The target is the DNA helicase RecQ from Deinococcus, and the sequence used here may be a single domain of it.

Target sequence: GSHNADLSEALRELRRELMKETGYSAFVVFTNATLEALAARQPRTLAELAEVPGLGEKRIEAYGERILDAINTVLDG

The starting design is an 89-residue minibinder: SEEVEELERELRSLLRALRRKLEDGRPMTPAFARRQSRVIHHIRELRPPGEASEEIQRLIRQLDEVDDAYHAANPGAGENFGDDEDDEE

The site includes a partly hydrophobic stretch of the target from Y24 to V28, a neighbouring helix bearing N32, E36 and A40, and a loop from P53 to G56 that leads into a helix with K58 and R59. The binder meets it mainly with its second and third helices and its tail. All structures and effects described here are computed from models of the interface, not measured.

Binder F81, in the tail, rests against target P53. Replacing it, as F81W, is predicted to diminish binding sharply. The variant has no reliable docked position, perhaps because the larger indole cannot fit where the phenyl ring sits.

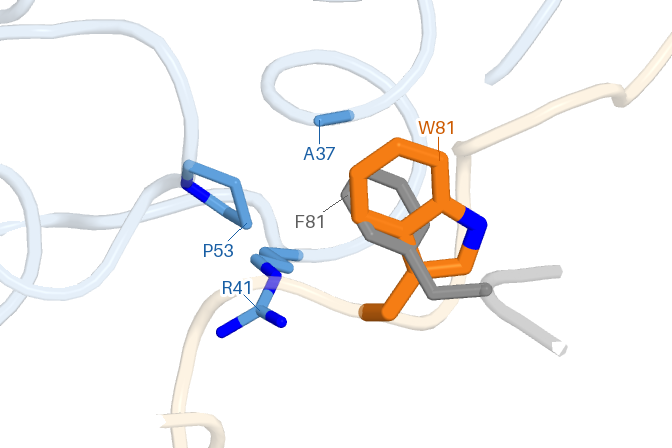
F81W, overlaid on the earlier design's pose, near target A37, R41 and P53, with the old side chain gray, the new one orange and target residues blue. Here and below, any dashes link polar atoms that lie close in one sampled model; a bond that most other predictions lack is treated as absent in the text.

A33S+D64L changes a helix 2 alanine that touches target P53 and a helix 3 aspartate that hydrogen-bonds to target S25 and the backbone of F27. Computed binding goes down steeply. The binder docks differently, with S33 grazing target E36 and L64 against target M19. Leucine cannot supply the aspartate's hydrogen bonds, a plausible cause, but neither replacement is tested alone.

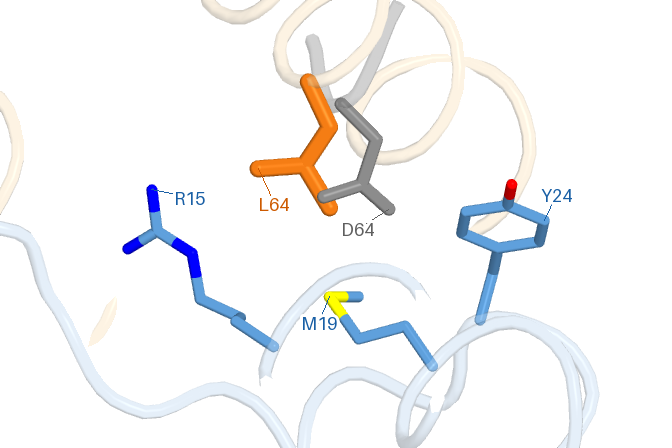
D64L near target R15, M19 and Y24, with the old binder overlaid on the new pose.

In helix 1, binder L18 has no consistent contact with the target. L18Y is expected to enhance affinity, and the variant becomes the current lead. The tyrosine only brushes target F27, while binder I40 gains a contact with target R59. The ring may subtly adjust how the helices sit, though so light a touch does not fully explain the gain.

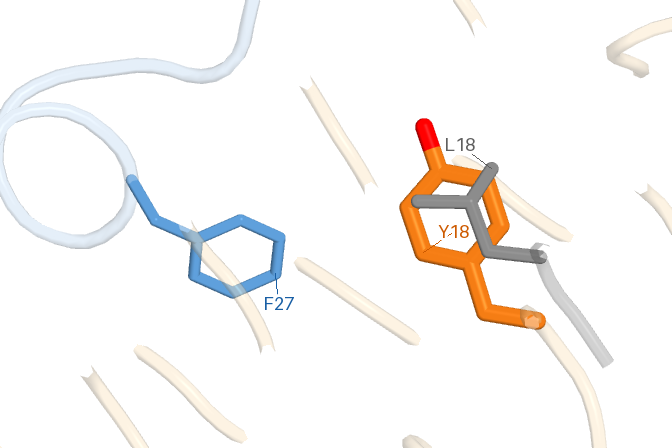
L18Y beside target F27.

M28K alters a binder loop residue that lies against target A33. The replacement is expected to hurt badly, and no dependable complex emerges. Lysine is about as long as methionine, but its charged tip is probably costly to bury against a small nonpolar residue.

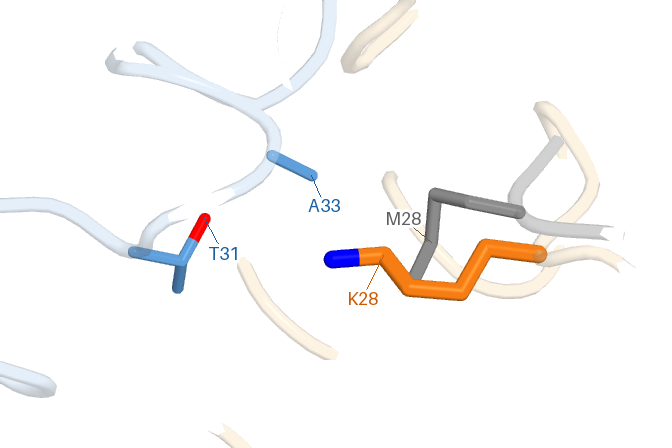
M28K near target T31 and A33, overlaid on the earlier design's pose.

Binder L63, in helix 3, leans on the ring of target F27. L63E is predicted to be strongly deleterious. The model cannot place this variant with confidence, likely because a carboxylate gives up its water poorly in a hydrophobic pocket around an aromatic ring.

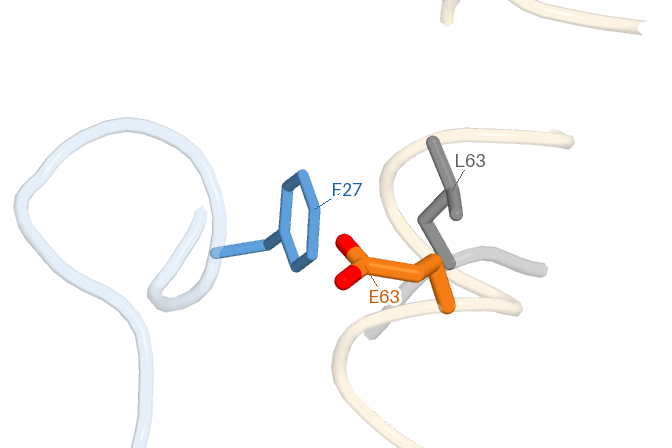
L63E next to target F27, overlaid on the earlier design's pose.

E45P replaces a helix 2 residue that, at this stage, makes no persistent target contact. Computed binding falls a long way, and the docking becomes uncertain. Proline lacks the backbone NH that a helix needs, so it may distort a helix that carries much of the interface.

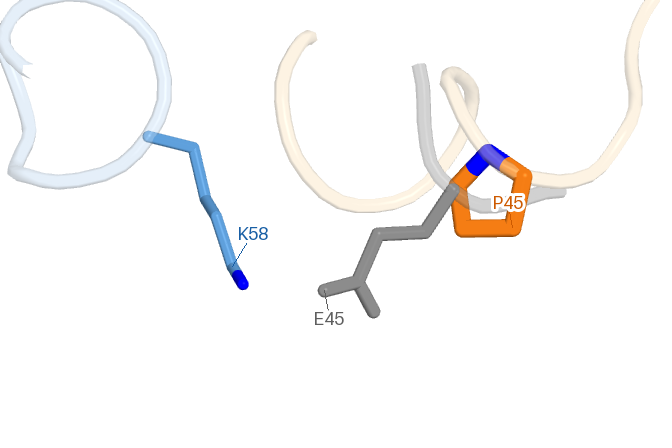
E45P and target K58, with the variant overlaid on the earlier design's pose.

Its neighbour, binder R44, lies across target Y24, V28 and R59 and hydrogen-bonds to target Y63. R44I is predicted to boost binding and is carried forward. Isoleucine keeps the three packing contacts without the hydrogen bond, and binder D67 now also touches target T31. A compact hydrophobic side chain probably suits Y24 and V28 better, and it removes a positive charge from beside R59.

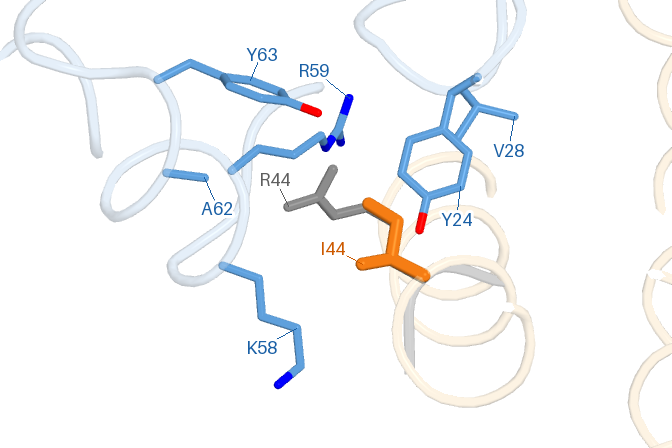
R44I among target Y24, V28, K58, R59, A62 and Y63.

In the current lead, binder E45 now touches target K58 and forms a salt bridge with it. With E45Y, computed binding goes down markedly. The tyrosine finds no stable partner, binder S37 loses a hydrogen bond to the backbone of target G56, and binder D67 leaves target T31. The lost charge pair may contribute, although the changes reach well beyond it.

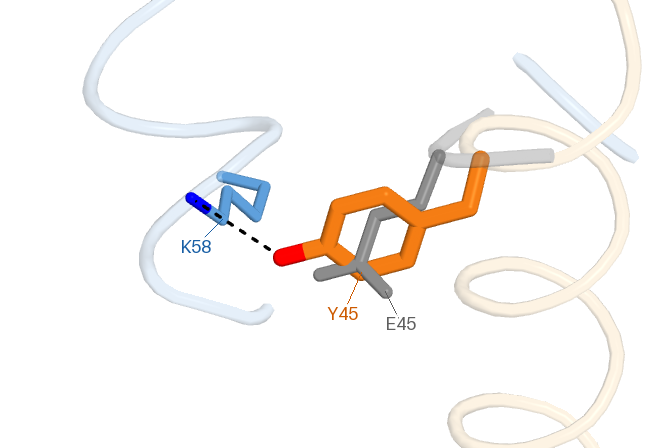
E45Y near target K58.

G82A adds a methyl group at a tail position with no regular target contact. It is predicted to be neutral and is not kept. Alanine stays clear of the target too, so there seems little to gain or lose.

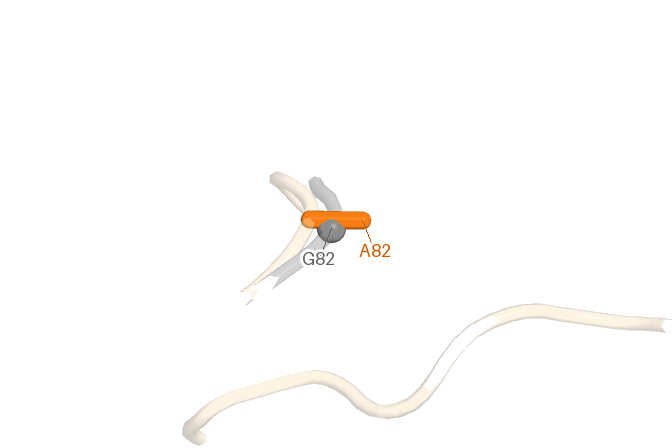
G82A, with no target residue close enough to be drawn.

E45Y+D68T revisits the binder glutamate paired with target K58 and also replaces an aspartate that hydrogen-bonds to target N32. Expected affinity hardly moves, and the current lead stands. Y45 again has no partner, T68 only skims N32, and binder D67 loses its T31 contact and its backbone hydrogen bond to N32. These contacts do not explain why the pair fares so much better than E45Y alone, but the result argues against the K58 salt bridge being essential.

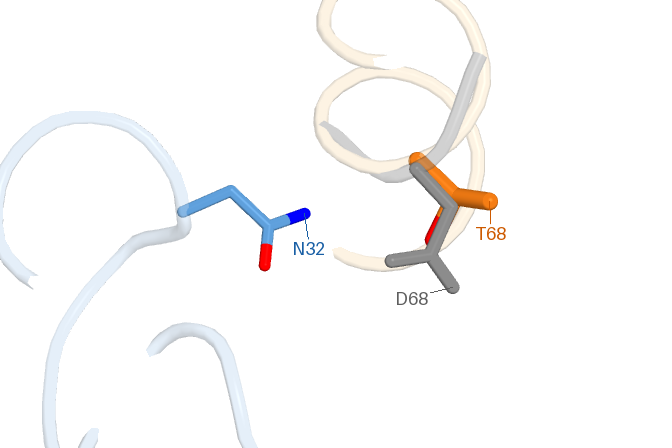
D68T beside target N32.

P30E+H41E changes two residues of helix 2. The proline sits against target P53, while the histidine contacts target G56, K58 and R59 and hydrogen-bonds to R59. The pair is expected to help, and it joins the current lead. Binder E30 keeps the P53 contact and adds a salt bridge to target R41. Binder E41 forms a salt bridge with R59 and accepts hydrogen bonds from the backbone of target E57, K58 and R59. Exposed NH groups at the start of a helix are natural partners for a carboxylate, so both replacements look well matched, but their shares of the gain cannot be separated.

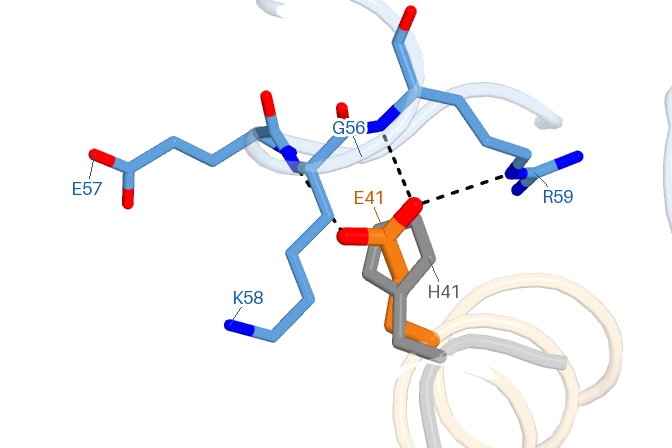
H41E with target G56, E57, K58 and R59.

Binder P49, in the loop after helix 2, only grazes target Y24. P49G leaves computed binding essentially unchanged and is set aside. Glycine loses that faint contact, which apparently contributes little.

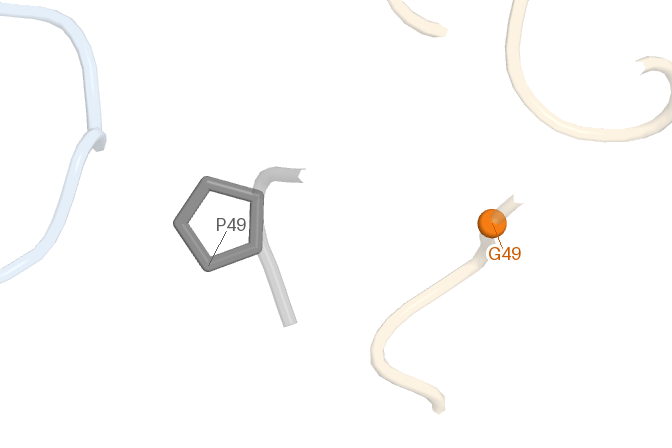
P49G, with the old binder overlaid on the new pose and no target residue near enough to draw.

Y18N+E41Y replaces the binder tyrosine that brushes target F27 and the glutamate bonded to target E57, K58 and R59. The combination is predicted to diminish binding. N18 makes no lasting contact, and Y41 merely rests on K58, without the backbone hydrogen bonds or the salt bridge. Binder L14 picks up a contact with F27. Losing the glutamate's network is a likely cause, but removing the previously helpful Y18 could matter as well.

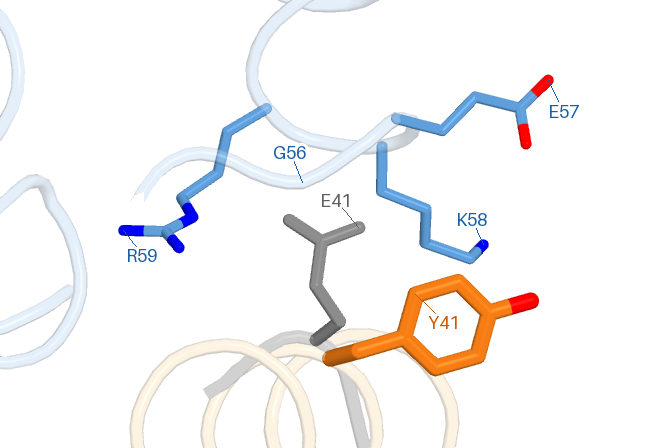
E41Y facing target G56, E57, K58 and R59.

P49Q puts a polar side chain in place of the binder proline at the edge of target Y24. No real change in affinity is expected, and the proline stays. Glutamine does not engage the target. Binder R47 gains contacts with target Y24 and the backbone of T22, while binder I44 loses target V28 and binder H71 loses its hydrogen bond to target R12. These shifts may roughly cancel.

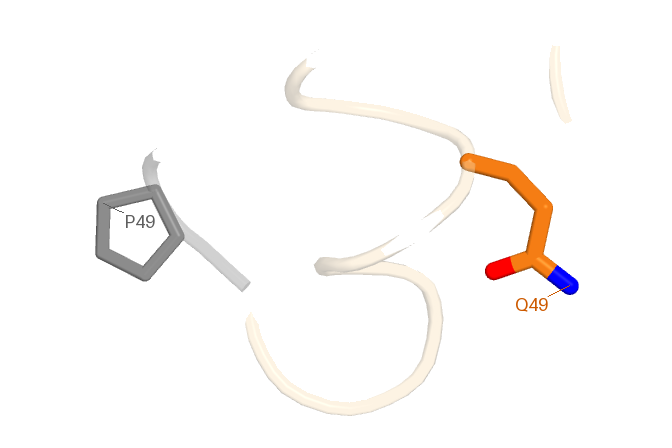
P49Q, shown with the old binder overlaid on the new pose and no target residue within drawing range.

Binder D67 touches target F27, T31 and N32, and hydrogen-bonds to both the side chain and the backbone of N32. D67L is expected to reduce affinity. Leucine touches the same residues but makes none of the hydrogen bonds. Binder D64 also loses its bond to the backbone of target A26 and its packing against F27, and binder D68 no longer bonds to N32, although binder L14 reaches F27. Since leucine and aspartate are similar in shape, the polar network is probably what matters here.

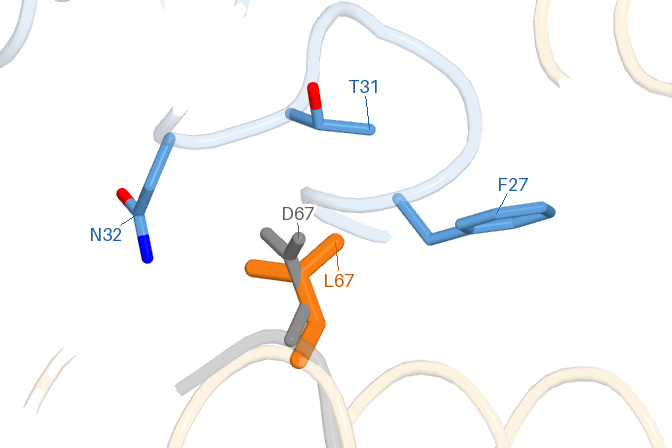
D67L against target F27, T31 and N32.

R34L changes a helix 2 arginine that lies along target P53. It is predicted to be neutral, so it is not adopted. Leucine does not hold that contact, and binder E41 loses its hydrogen bond to the backbone of target E57. Other binder residues also cover P53, which may make the arginine dispensable.

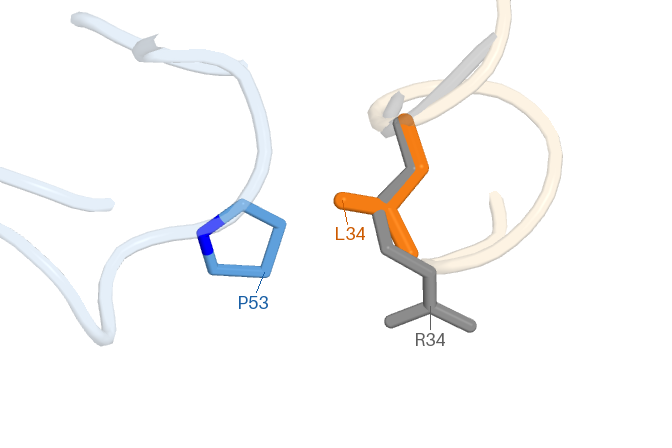
R34L near target P53.

E79K reverses the charge of a tail residue that rests on target A40. Computed binding stays about level, and the current lead is retained. Lysine touches both A40 and target E36, but E36 loses its hydrogen bonds to binder H71 and to the backbone of binder G76 and A77. Any benefit from a positive charge near E36 may be offset by those losses.

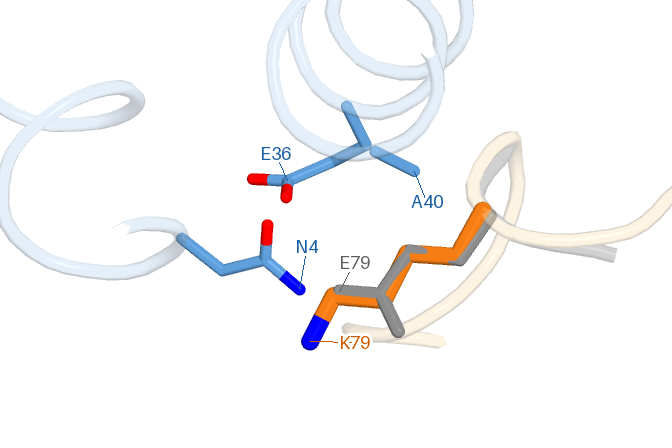
E79K with target N4, E36 and A40.

In I43V+E45M, the original binder residues touch target V28 and K58, respectively. The variant is expected neither to help nor to hurt and is not carried forward. Neither new side chain keeps a steady contact, suggesting that both positions are peripheral in this lead.

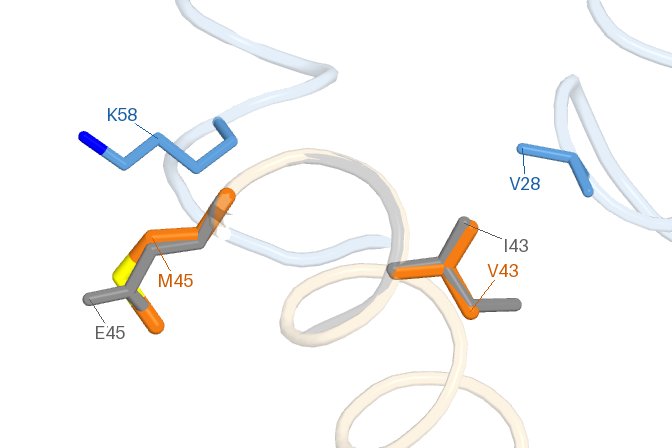
I43V+E45M near target V28 and K58.

The best design overall carries L18Y+P30E+H41E+R44I and is predicted to bind far better than the starting design, with a confidently modelled interface.

Final sequence: SEEVEELERELRSLLRAYRRKLEDGRPMTEAFARRQSRVIEHIIELRPPGEASEEIQRLIRQLDEVDDAYHAANPGAGENFGDDEDDEE

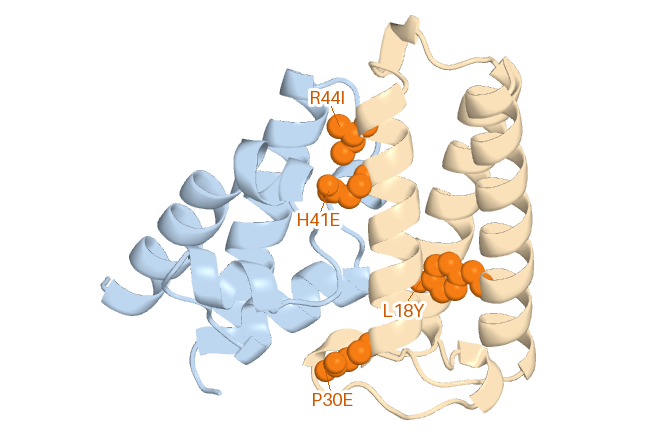
The whole final complex, with the target pale blue, the binder pale orange and the side chains that differ from the start as orange spheres.

The predictions favor a binder with a hydrophobic centre bordered by well-placed acidic groups. Target Y24, F27 and V28 are covered by nonpolar side chains at binder positions 40, 44 and 63, with isoleucine preferred to arginine at 44 and tyrosine preferred to leucine nearby at 18. Binder M28 against target A33 and binder F81 against target A37 and P53 are best left as they are.

At the border, the models favor aspartate at binder position 67 for target N32. They also support aspartate at 64 for target S25 and the adjoining backbone, and glutamates at 30 and 41 for target R41 and the helix start around R59, though the evidence for these comes from paired replacements. Binder positions 34, 43, 49, 79 and 82 tolerate the changes tried, while 45 depends on the residue and its context. The changes predicted to be harmful, and so worth avoiding, are charges at the nonpolar contacts 28 and 63, extra bulk at 81, proline at 45 in helix 2, and hydrophobic replacements for carboxylates that hydrogen-bond to the target's backbone.